Design review of an antibody Fv against a Winslowiella DUF7480 domain-containing protein

The starting design is an antibody Fv that sits across a short stretch of strands and the neighbouring loops of its target, a DUF7480 domain-containing protein from Winslowiella. All structures and binding effects here are computed rather than measured.

Target sequence, possibly a single domain: MMKSSILLLLVFILAGCESADPRPKIFPANVFTLNDHVCVLVPAAEGEFLLSVEINGTGSEERLRKVFIHNKPIYLSSQRCVPLFGYQFESGRAYGVSVQAVTQENQQNNTAGRIYTVSFSLWKDQSNKLQVAIQ

Starting design: VH: QVQLQQSGAEVKKPGSSVKVSCKASGGSDGLYVISWVRQAPGQGLEWMGGILPVTKTPNYAQKFQGRVTITADESTSTAYMELSSLRSEDTAVYYCAQRDLGTEYFEYWGKGTLVTVSS VL: SYVLTQPPSASGTPGQRVAISCSGSNSNIDLDDVHWYQQLPGAAPKLLIYSNNKRPSGVPDRFSGSNSGTSASLAISRLQSEDEADYYCAALDDKGDETVFGGGTKVTVL

Computed backbone of the complex, before any changes:
Amino acid sequence: MMKSSILLLLVFILAGCESADPRPKIFPANVFTLNDHVCVLVPAAEGEFLLSVEINGTGSEERLRKVFIHNKPIYLSSQRCVPLFGYQFESGRAYGVSVQAVTQENQQNNTAGRIYTVSFSLWKDQSNKLQVAIQ
Amino acid sequence: QVQLQQSGAEVKKPGSSVKVSCKASGGSDGLYVISWVRQAPGQGLEWMGGILPVTKTPNYAQKFQGRVTITADESTSTAYMELSSLRSEDTAVYYCAQRDLGTEYFEYWGKGTLVTVSS
Amino acid sequence: SYVLTQPPSASGTPGQRVAISCSGSNSNIDLDDVHWYQQLPGAAPKLLIYSNNKRPSGVPDRFSGSNSGTSASLAISRLQSEDEADYYCAALDDKGDETVFGGGTKVTVL
């Protein structure tokens, strides 16, 4: 009785530890300018949908962090810009963008999805056209 | 602006493949997705898929998955659509169309390529 | 499996108003932005209305569009003989992945 109870507790503890997957794998994103807009593209796998978007700029107080839970999924596409929810980019700054993506299988199996990241700088050229360079 | 020039009409036998080209010219100053839309005689428009040439990433309509291959040659500004295992119901005009990466509407269209599949 | 449904035909006499509906097959999901294409007999499709209600340069203001979320509409006011064509709505599917065309509406000017 007592030995069987201890074995059940150990199996319970080990099963809990065995299921942990602490970090999603990180992939590069692409960034482009479309006229005066910033477009971030991720090499999304089929069925990936948006879990979060984070944008941070050097010297800017304005940050974006949006997390998407339990609503209509926003599916990602390798042929469509990631939605940036009206974030206003400024020329002369550097930015980091982080996109966290998951599949239905990830959520069902409690496994990590993917993070797509890109760091870049923006400036206006002599024709006042927005330009981007990946860091 | 942009002009989309498609390859000429083709006559094919059932079971063969066809490869249609679409060359873009005249003011490619942004990122574009080249898409393929077909129209059987007397029928409506049917999206087949598209490609973003700068990353060479295709997207296929579920209906054509496994039969269609869409490729691009960025150096020549040309996209290709190949449809395999042809059947008579694949007889159609095949259009290429272009949208900006940031939009969802096809602003420019090719004139179409008639592909006839007959014995 | 997601489809956009249009009436197969519509007609009017010159000067009348004709409206064409476009509705999605998933009633739980609002339509995405709807675009309209005109196809004249023997021609390639041409962009007529984009992003629900915007006209490209060169499209007359008698063409207008709307999107209520459950249905979109193209209206042709002051109908003219050159408007005799097929009209297609298009939108992203209910997953925001594939482009879907409606079945098309043949407009006849009587």

Numbering is sequential along each chain. Binder residues carry VH or VL, and residues without a chain label are the target's.

VH L31, V54 and L101 cover a hydrophobic patch made of F32, L34, C39 and L41. VH V33, L52 and N59 surround Q79, which also forms hydrogen bonds with VH R99 and the backbones of VH G50 and T57. R80 meets VH E104 and VL L92 and D97, while VL I29 and K95 reach K72 and Y75, respectively.

The first variant combines VH L101F, at a leucine resting on L34, C39 and L41, with VL L92V, at one lying against R80. With both edits, the binder is predicted to bind far more loosely. The model settles on no reliable pose, so contacts cannot explain the loss.

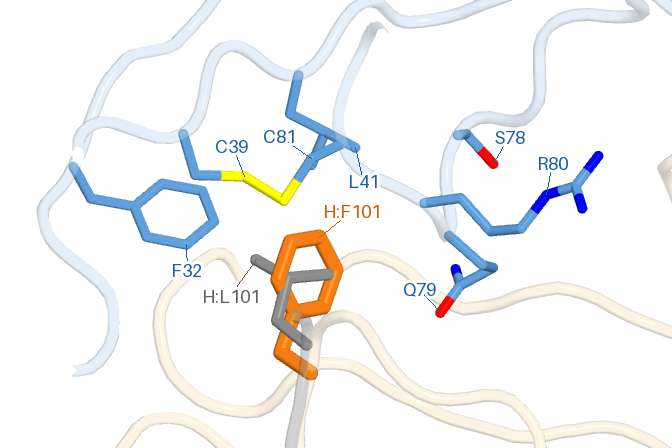
VH L101F near target C39, L41 and Q79, with the old side chain gray, the new one orange and target residues blue. Dashes in these pictures mark polar contacts in a single prediction; the text counts only contacts that most of the models share.

VH G102F replaces a glycine that grazes L34 and C81, VH E104D shortens a salt-bridge partner of R80, and VL D94S changes a residue with no steady contact. For predicted binding, the set is beneficial, and it becomes the working design. VH F102 lies against L34, H37, C39 and C81, and the VL S94 backbone hydrogen-bonds to Y75. VH L101 leaves L34 and L41 but gains a backbone hydrogen bond with C81. Filling hydrophobic space plausibly outweighs the lost R80 salt bridge, though no edit is tested alone.

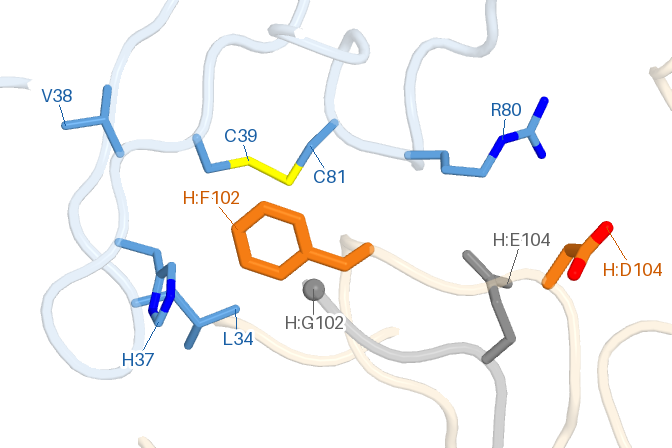
VH G102F and E104D with target L34, H37, C39, R80 and C81.

VL N28D alters a residue away from the target, and VL L92K one that now only brushes R80. According to the model, the pair increases binding, and both are carried forward. VL D28 makes no contact, and VL K92 puts a like charge near R80, so neither explains the gain directly. It may come from elsewhere: VL D32 forms a salt bridge with K72, VL K95 meets Y75, and VH L101 meets Q79.

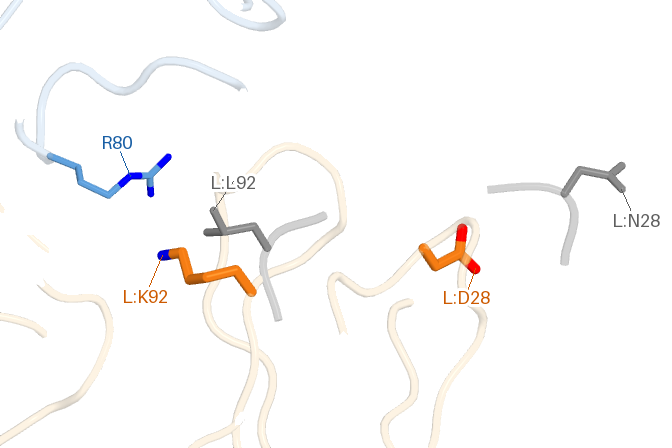
VL L92K and N28D, with target R80.

VH G50L changes the glycine whose backbone bonds to Q79, and VH F102Y adds a hydroxyl to the ring on L34, H37, C39 and C81. The computed effect on binding is strongly unfavorable. The pose shifts, VH L50 loses the hydrogen bond, and VH Y102 slides to C81, V82 and P83. The leucine may crowd Q79, or the hydroxyl may suit the hydrophobic site poorly.

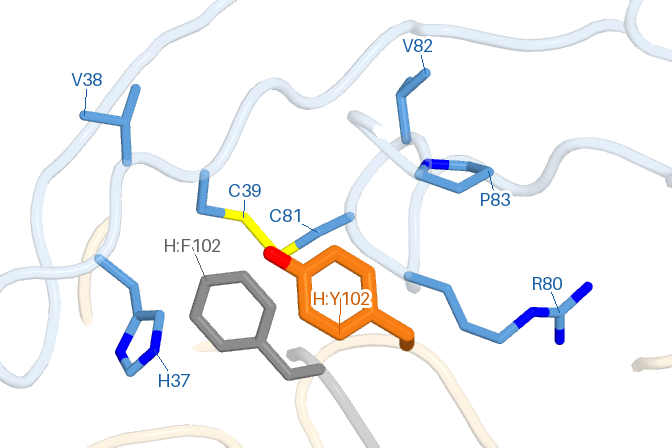
VH F102Y with target H37, C39, C81, V82 and P83.

VH L52V trims a contact with Q79, VH Y105F changes a residue outside the interface, and VL K92L removes the charge beside R80. With these edits, the complex is expected to be about as stable as before, and the working design stays. VH V52 still reaches Q79, and VL L92 skims R80. A new VL G96 backbone bond to R80 may offset lost packing at VH L31 and L101.

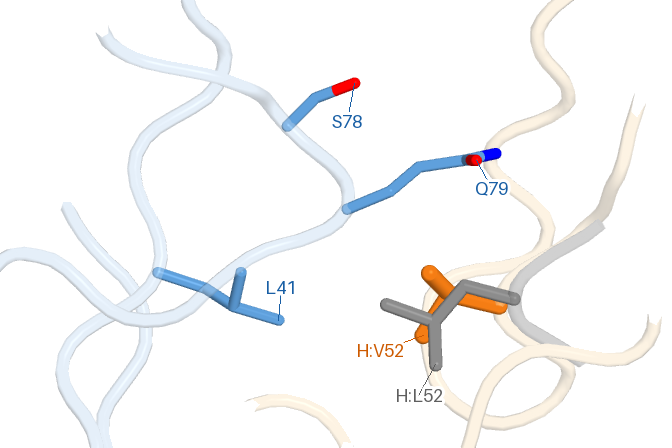
VH L52V with target L41, S78 and Q79.

VH V33H replaces a valine against Q79, VH F102I removes the ring from the hydrophobic patch, and VL D32S removes a salt-bridge partner of K72. This variant is predicted to bind much more loosely. VH H33 hydrogen-bonds to Q79, but VH G50 stops doing so. VH I102 misses C39, and VL S32 touches nothing. One new bond apparently cannot repay these losses.

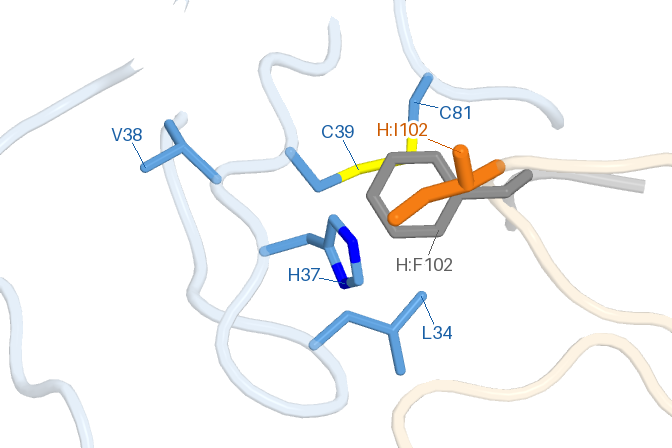
VH F102I with target L34, H37, C39 and C81.

The next variant joins VH T57I, where the backbone bonds to Q79, VH L101F, where leucine touches C39 and Q79 and bonds to the C81 backbone, and VL D97V, currently without steady contact. For modelled binding, the combination is very harmful. No dependable pose emerges. Both variants with VH F101 end this way, which casts suspicion on the ring without isolating it.

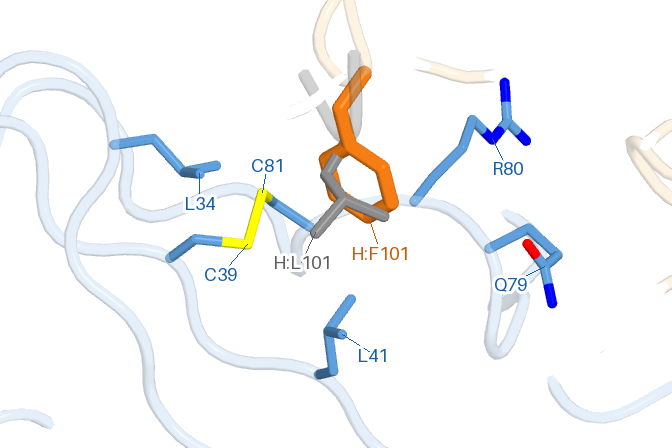
VH L101F with target C39, Q79 and C81.

VH G50T adds a side chain at the Q79 backbone bond, and VL D30K reverses an aspartate that here pairs with K72. In the model, these edits sharply decrease binding. The pose moves, and neither new residue holds a contact. Lysine would be expected to repel K72, and both replacements of VH G50 accompany a shifted pose, suggesting little room there.

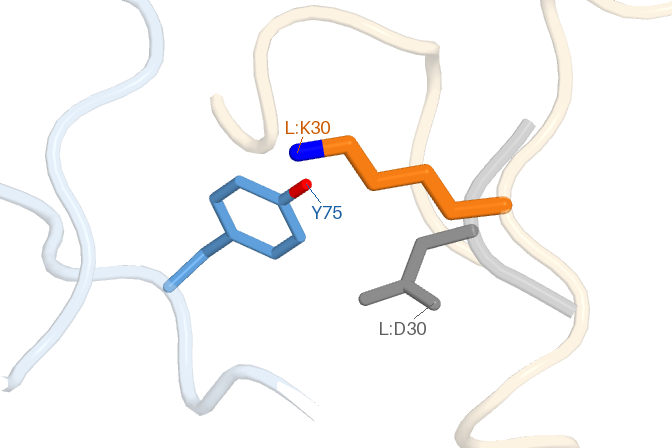
VL D30K with target Y75, the old binder laid onto the new pose.

VL K92L again removes the positive charge near R80, now with VL G96E at a glycine that lightly touches R80. The predicted effect is favorable, and this becomes the working design. VL L92 lies against R80, while VL E96 sits near the like-charged E46. In this design VL D97 also forms a salt bridge with R80 and a hydrogen bond with S77. A more negative loop may suit R80, but the earlier variant containing VL K92L showed no gain, so leucine alone cannot be credited.

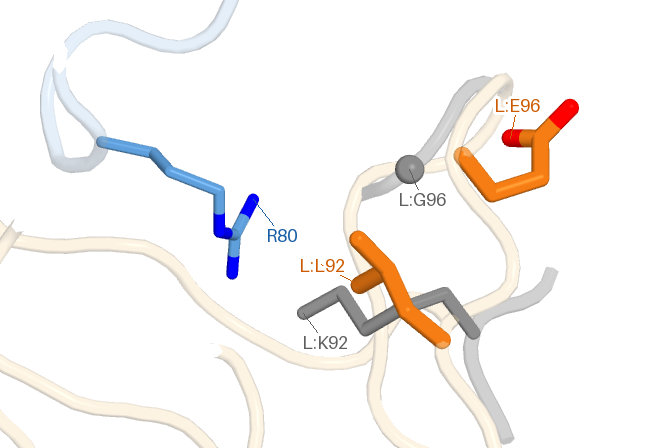
VL K92L and G96E with target R80.

VH L52V shortens a residue now only skimming L41, S78 and Q79, VH L101Y enlarges the leucine on C39, and VL S94E changes a serine against Y75. Given these edits, the complex is expected to be far less stable. VH V52 touches Q79, VL E94 keeps Y75, and VH Y101 spreads over F32, L34, L41 and C81. However, VH L31 loses F32 and L34, so the ring may displace existing packing.

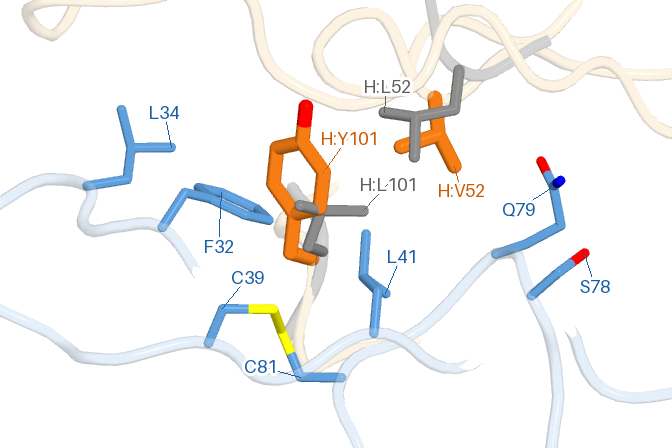
VH L101Y and L52V with target F32, L34, L41, Q79 and C81.

VH T55G removes a light touch on N30 and L41, VH R99Q replaces the arginine bonded to the Q79 backbone, and VH D100M replaces an aspartate against L34. The resulting binder is predicted to hold the target far more weakly. No trustworthy pose remains to show why, but removing the like charge beside R80 does not rescue this combination.

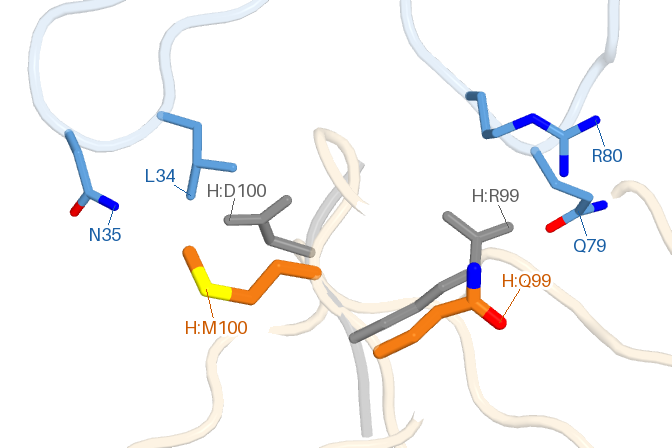
VH R99Q and D100M with target L34, Q79 and R80.

VH L101Q makes the residue on C39 polar, and VL D97G removes the side chain bonded to S77 and R80. For computed binding, the pair is severely harmful. The pose shifts, VH Q101 keeps only its backbone bond to C81, and VL G97 makes no contact. Losing both hydrophobic packing and a salt bridge is the likely cost.

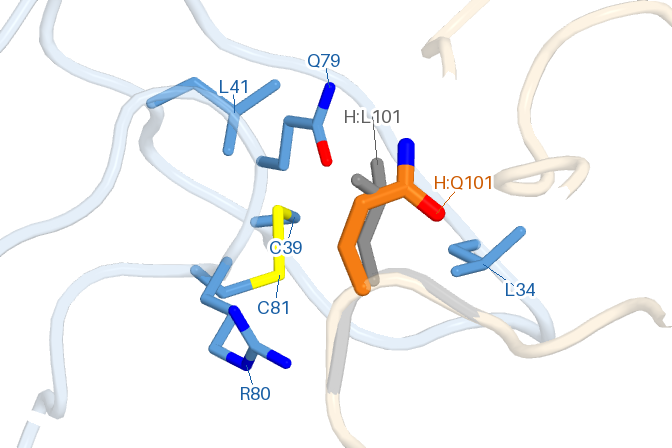
VH L101Q with target C39, Q79 and C81.

VH V54I enlarges a valine on F32, and VH R99P replaces the arginine bonded to Q79. The model shows a large decrease in binding. Neither new residue touches the target, and VH L31, D100 and L101 lose packing on L34 or C39. Proline cannot supply the arginine's hydrogen bond and may also reshape CDR-H3.

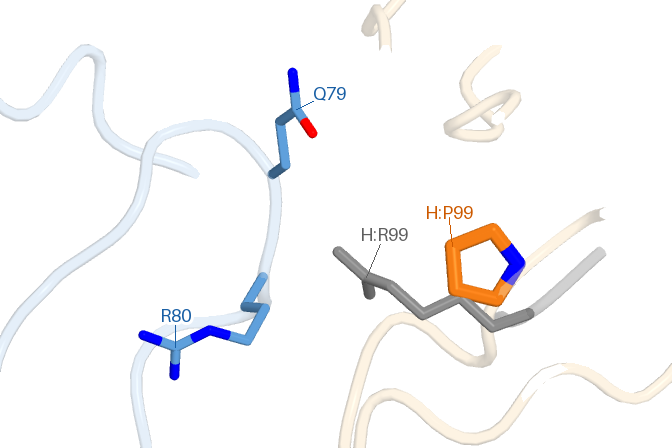
VH R99P with target Q79 and R80.

VH L31I alters the leucine on F32 and L34, VH Y32F a tyrosine on L34, and VH T57A a threonine whose backbone bonds to Q79. Their predicted effect is highly unfavorable. VH A57 keeps its bond, but VH I31 and F32 both lose L34, and VH V33 and G50 lose Q79. Even conservative edits seem able to unseat CDR-H1, though their shares are unknown.

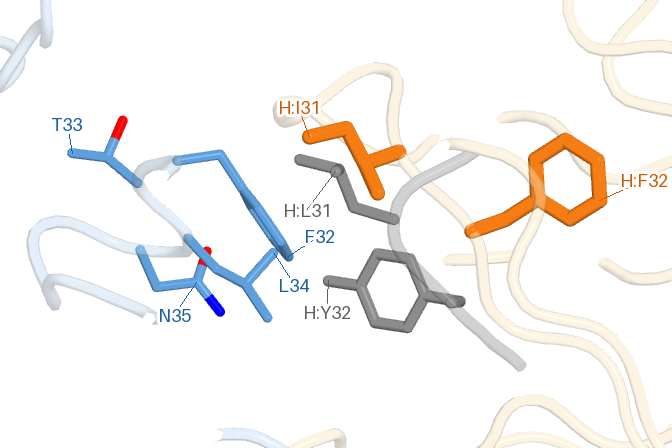
VH L31I and Y32F with target F32 and L34.

VH Y32E puts a charge in place of the ring on L34, and VH L52H replaces the leucine at the edge of L41, S78 and Q79. With both, the complex is expected to be much less stable. The model finds no convincing pose, so any reason is tentative, but a carboxylate is a poor partner for L34.

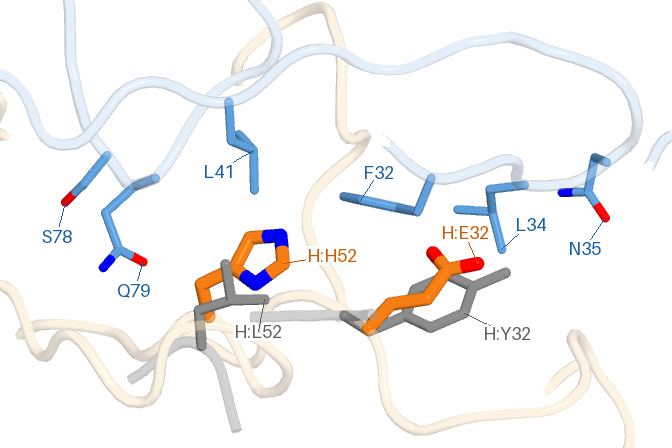
VH L52H and Y32E with target L34, L41 and Q79.

VH P53Q changes a proline without steady contact, VH D100T the aspartate on L34, and VH L101Y the leucine on C39. Binding is predicted to become far looser. VH Q53 stays clear of the target, and VH Y101 covers F32, L34, C39 and C81. Meanwhile VH T100 only grazes L34, VH Y32 loses it, and VH F102 loses V38. Again, the larger ring may gain contacts at its neighbours' expense.

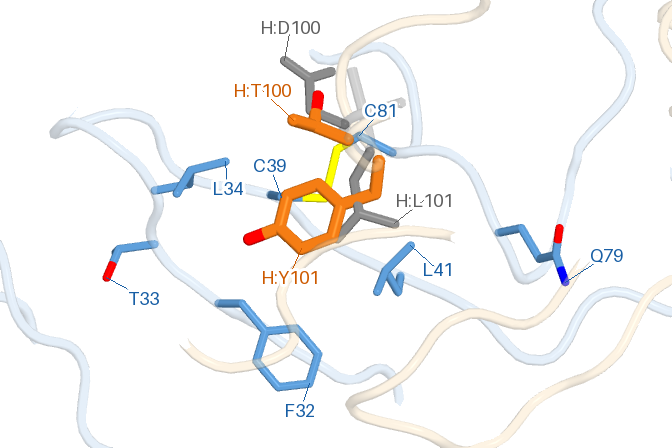
VH L101Y and D100T with target F32, L34, C39 and C81.

The best design overall is the working design that received VL K92L and G96E. It differs from the start by VH G102F and E104D and VL N28D, D94S and G96E, with VL position 92 back at leucine. It is predicted to bind far better than the start, with a confidently modelled interface.

Final design: VH: QVQLQQSGAEVKKPGSSVKVSCKASGGSDGLYVISWVRQAPGQGLEWMGGILPVTKTPNYAQKFQGRVTITADESTSTAYMELSSLRSEDTAVYYCAQRDLFTDYFEYWGKGTLVTVSS VL: SYVLTQPPSASGTPGQRVAISCSGSNSDIDLDDVHWYQQLPGAAPKLLIYSNNKRPSGVPDRFSGSNSGTSASLAISRLQSEDEADYYCAALDSKEDETVFGGGTKVTVL

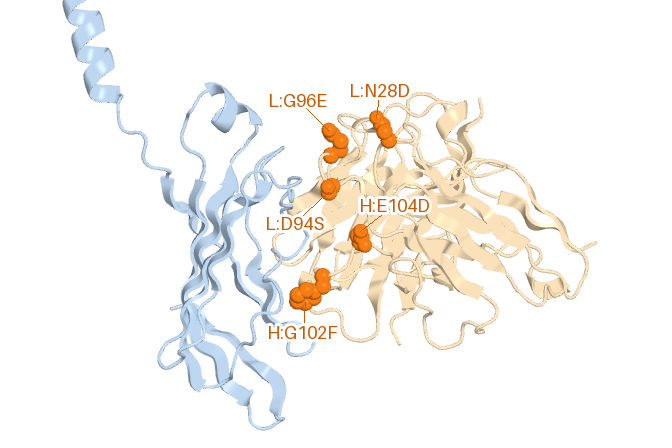
The final complex, with the target pale blue, the binder pale orange and side chains that differ from the start as orange spheres.

Against this target, the predictions favor close hydrophobic cover of the strands: VH F102 on L34, H37, V38, C39 and C81, a leucine at VH 101 on C39, and VH L31, Y32, V54 and D100 around F32 and L34. At Q79, they favor a small VH V33, glycine at VH 50, and hydrogen bonds from VH R99 and the VH T57 backbone. On the light chain, they favor aspartates facing K72 and R80, as at VL D32 and D97, with VL L92 against R80 and VL S94 and K95 against Y75.

The predictions argue against aromatic or polar replacements at VH 101, side chains at VH 50, replacing VH R99 or F102, disturbing CDR-H1, and removing the acids near K72 and R80. Every variant combines edits, so these preferences are inferred from patterns rather than from single substitutions.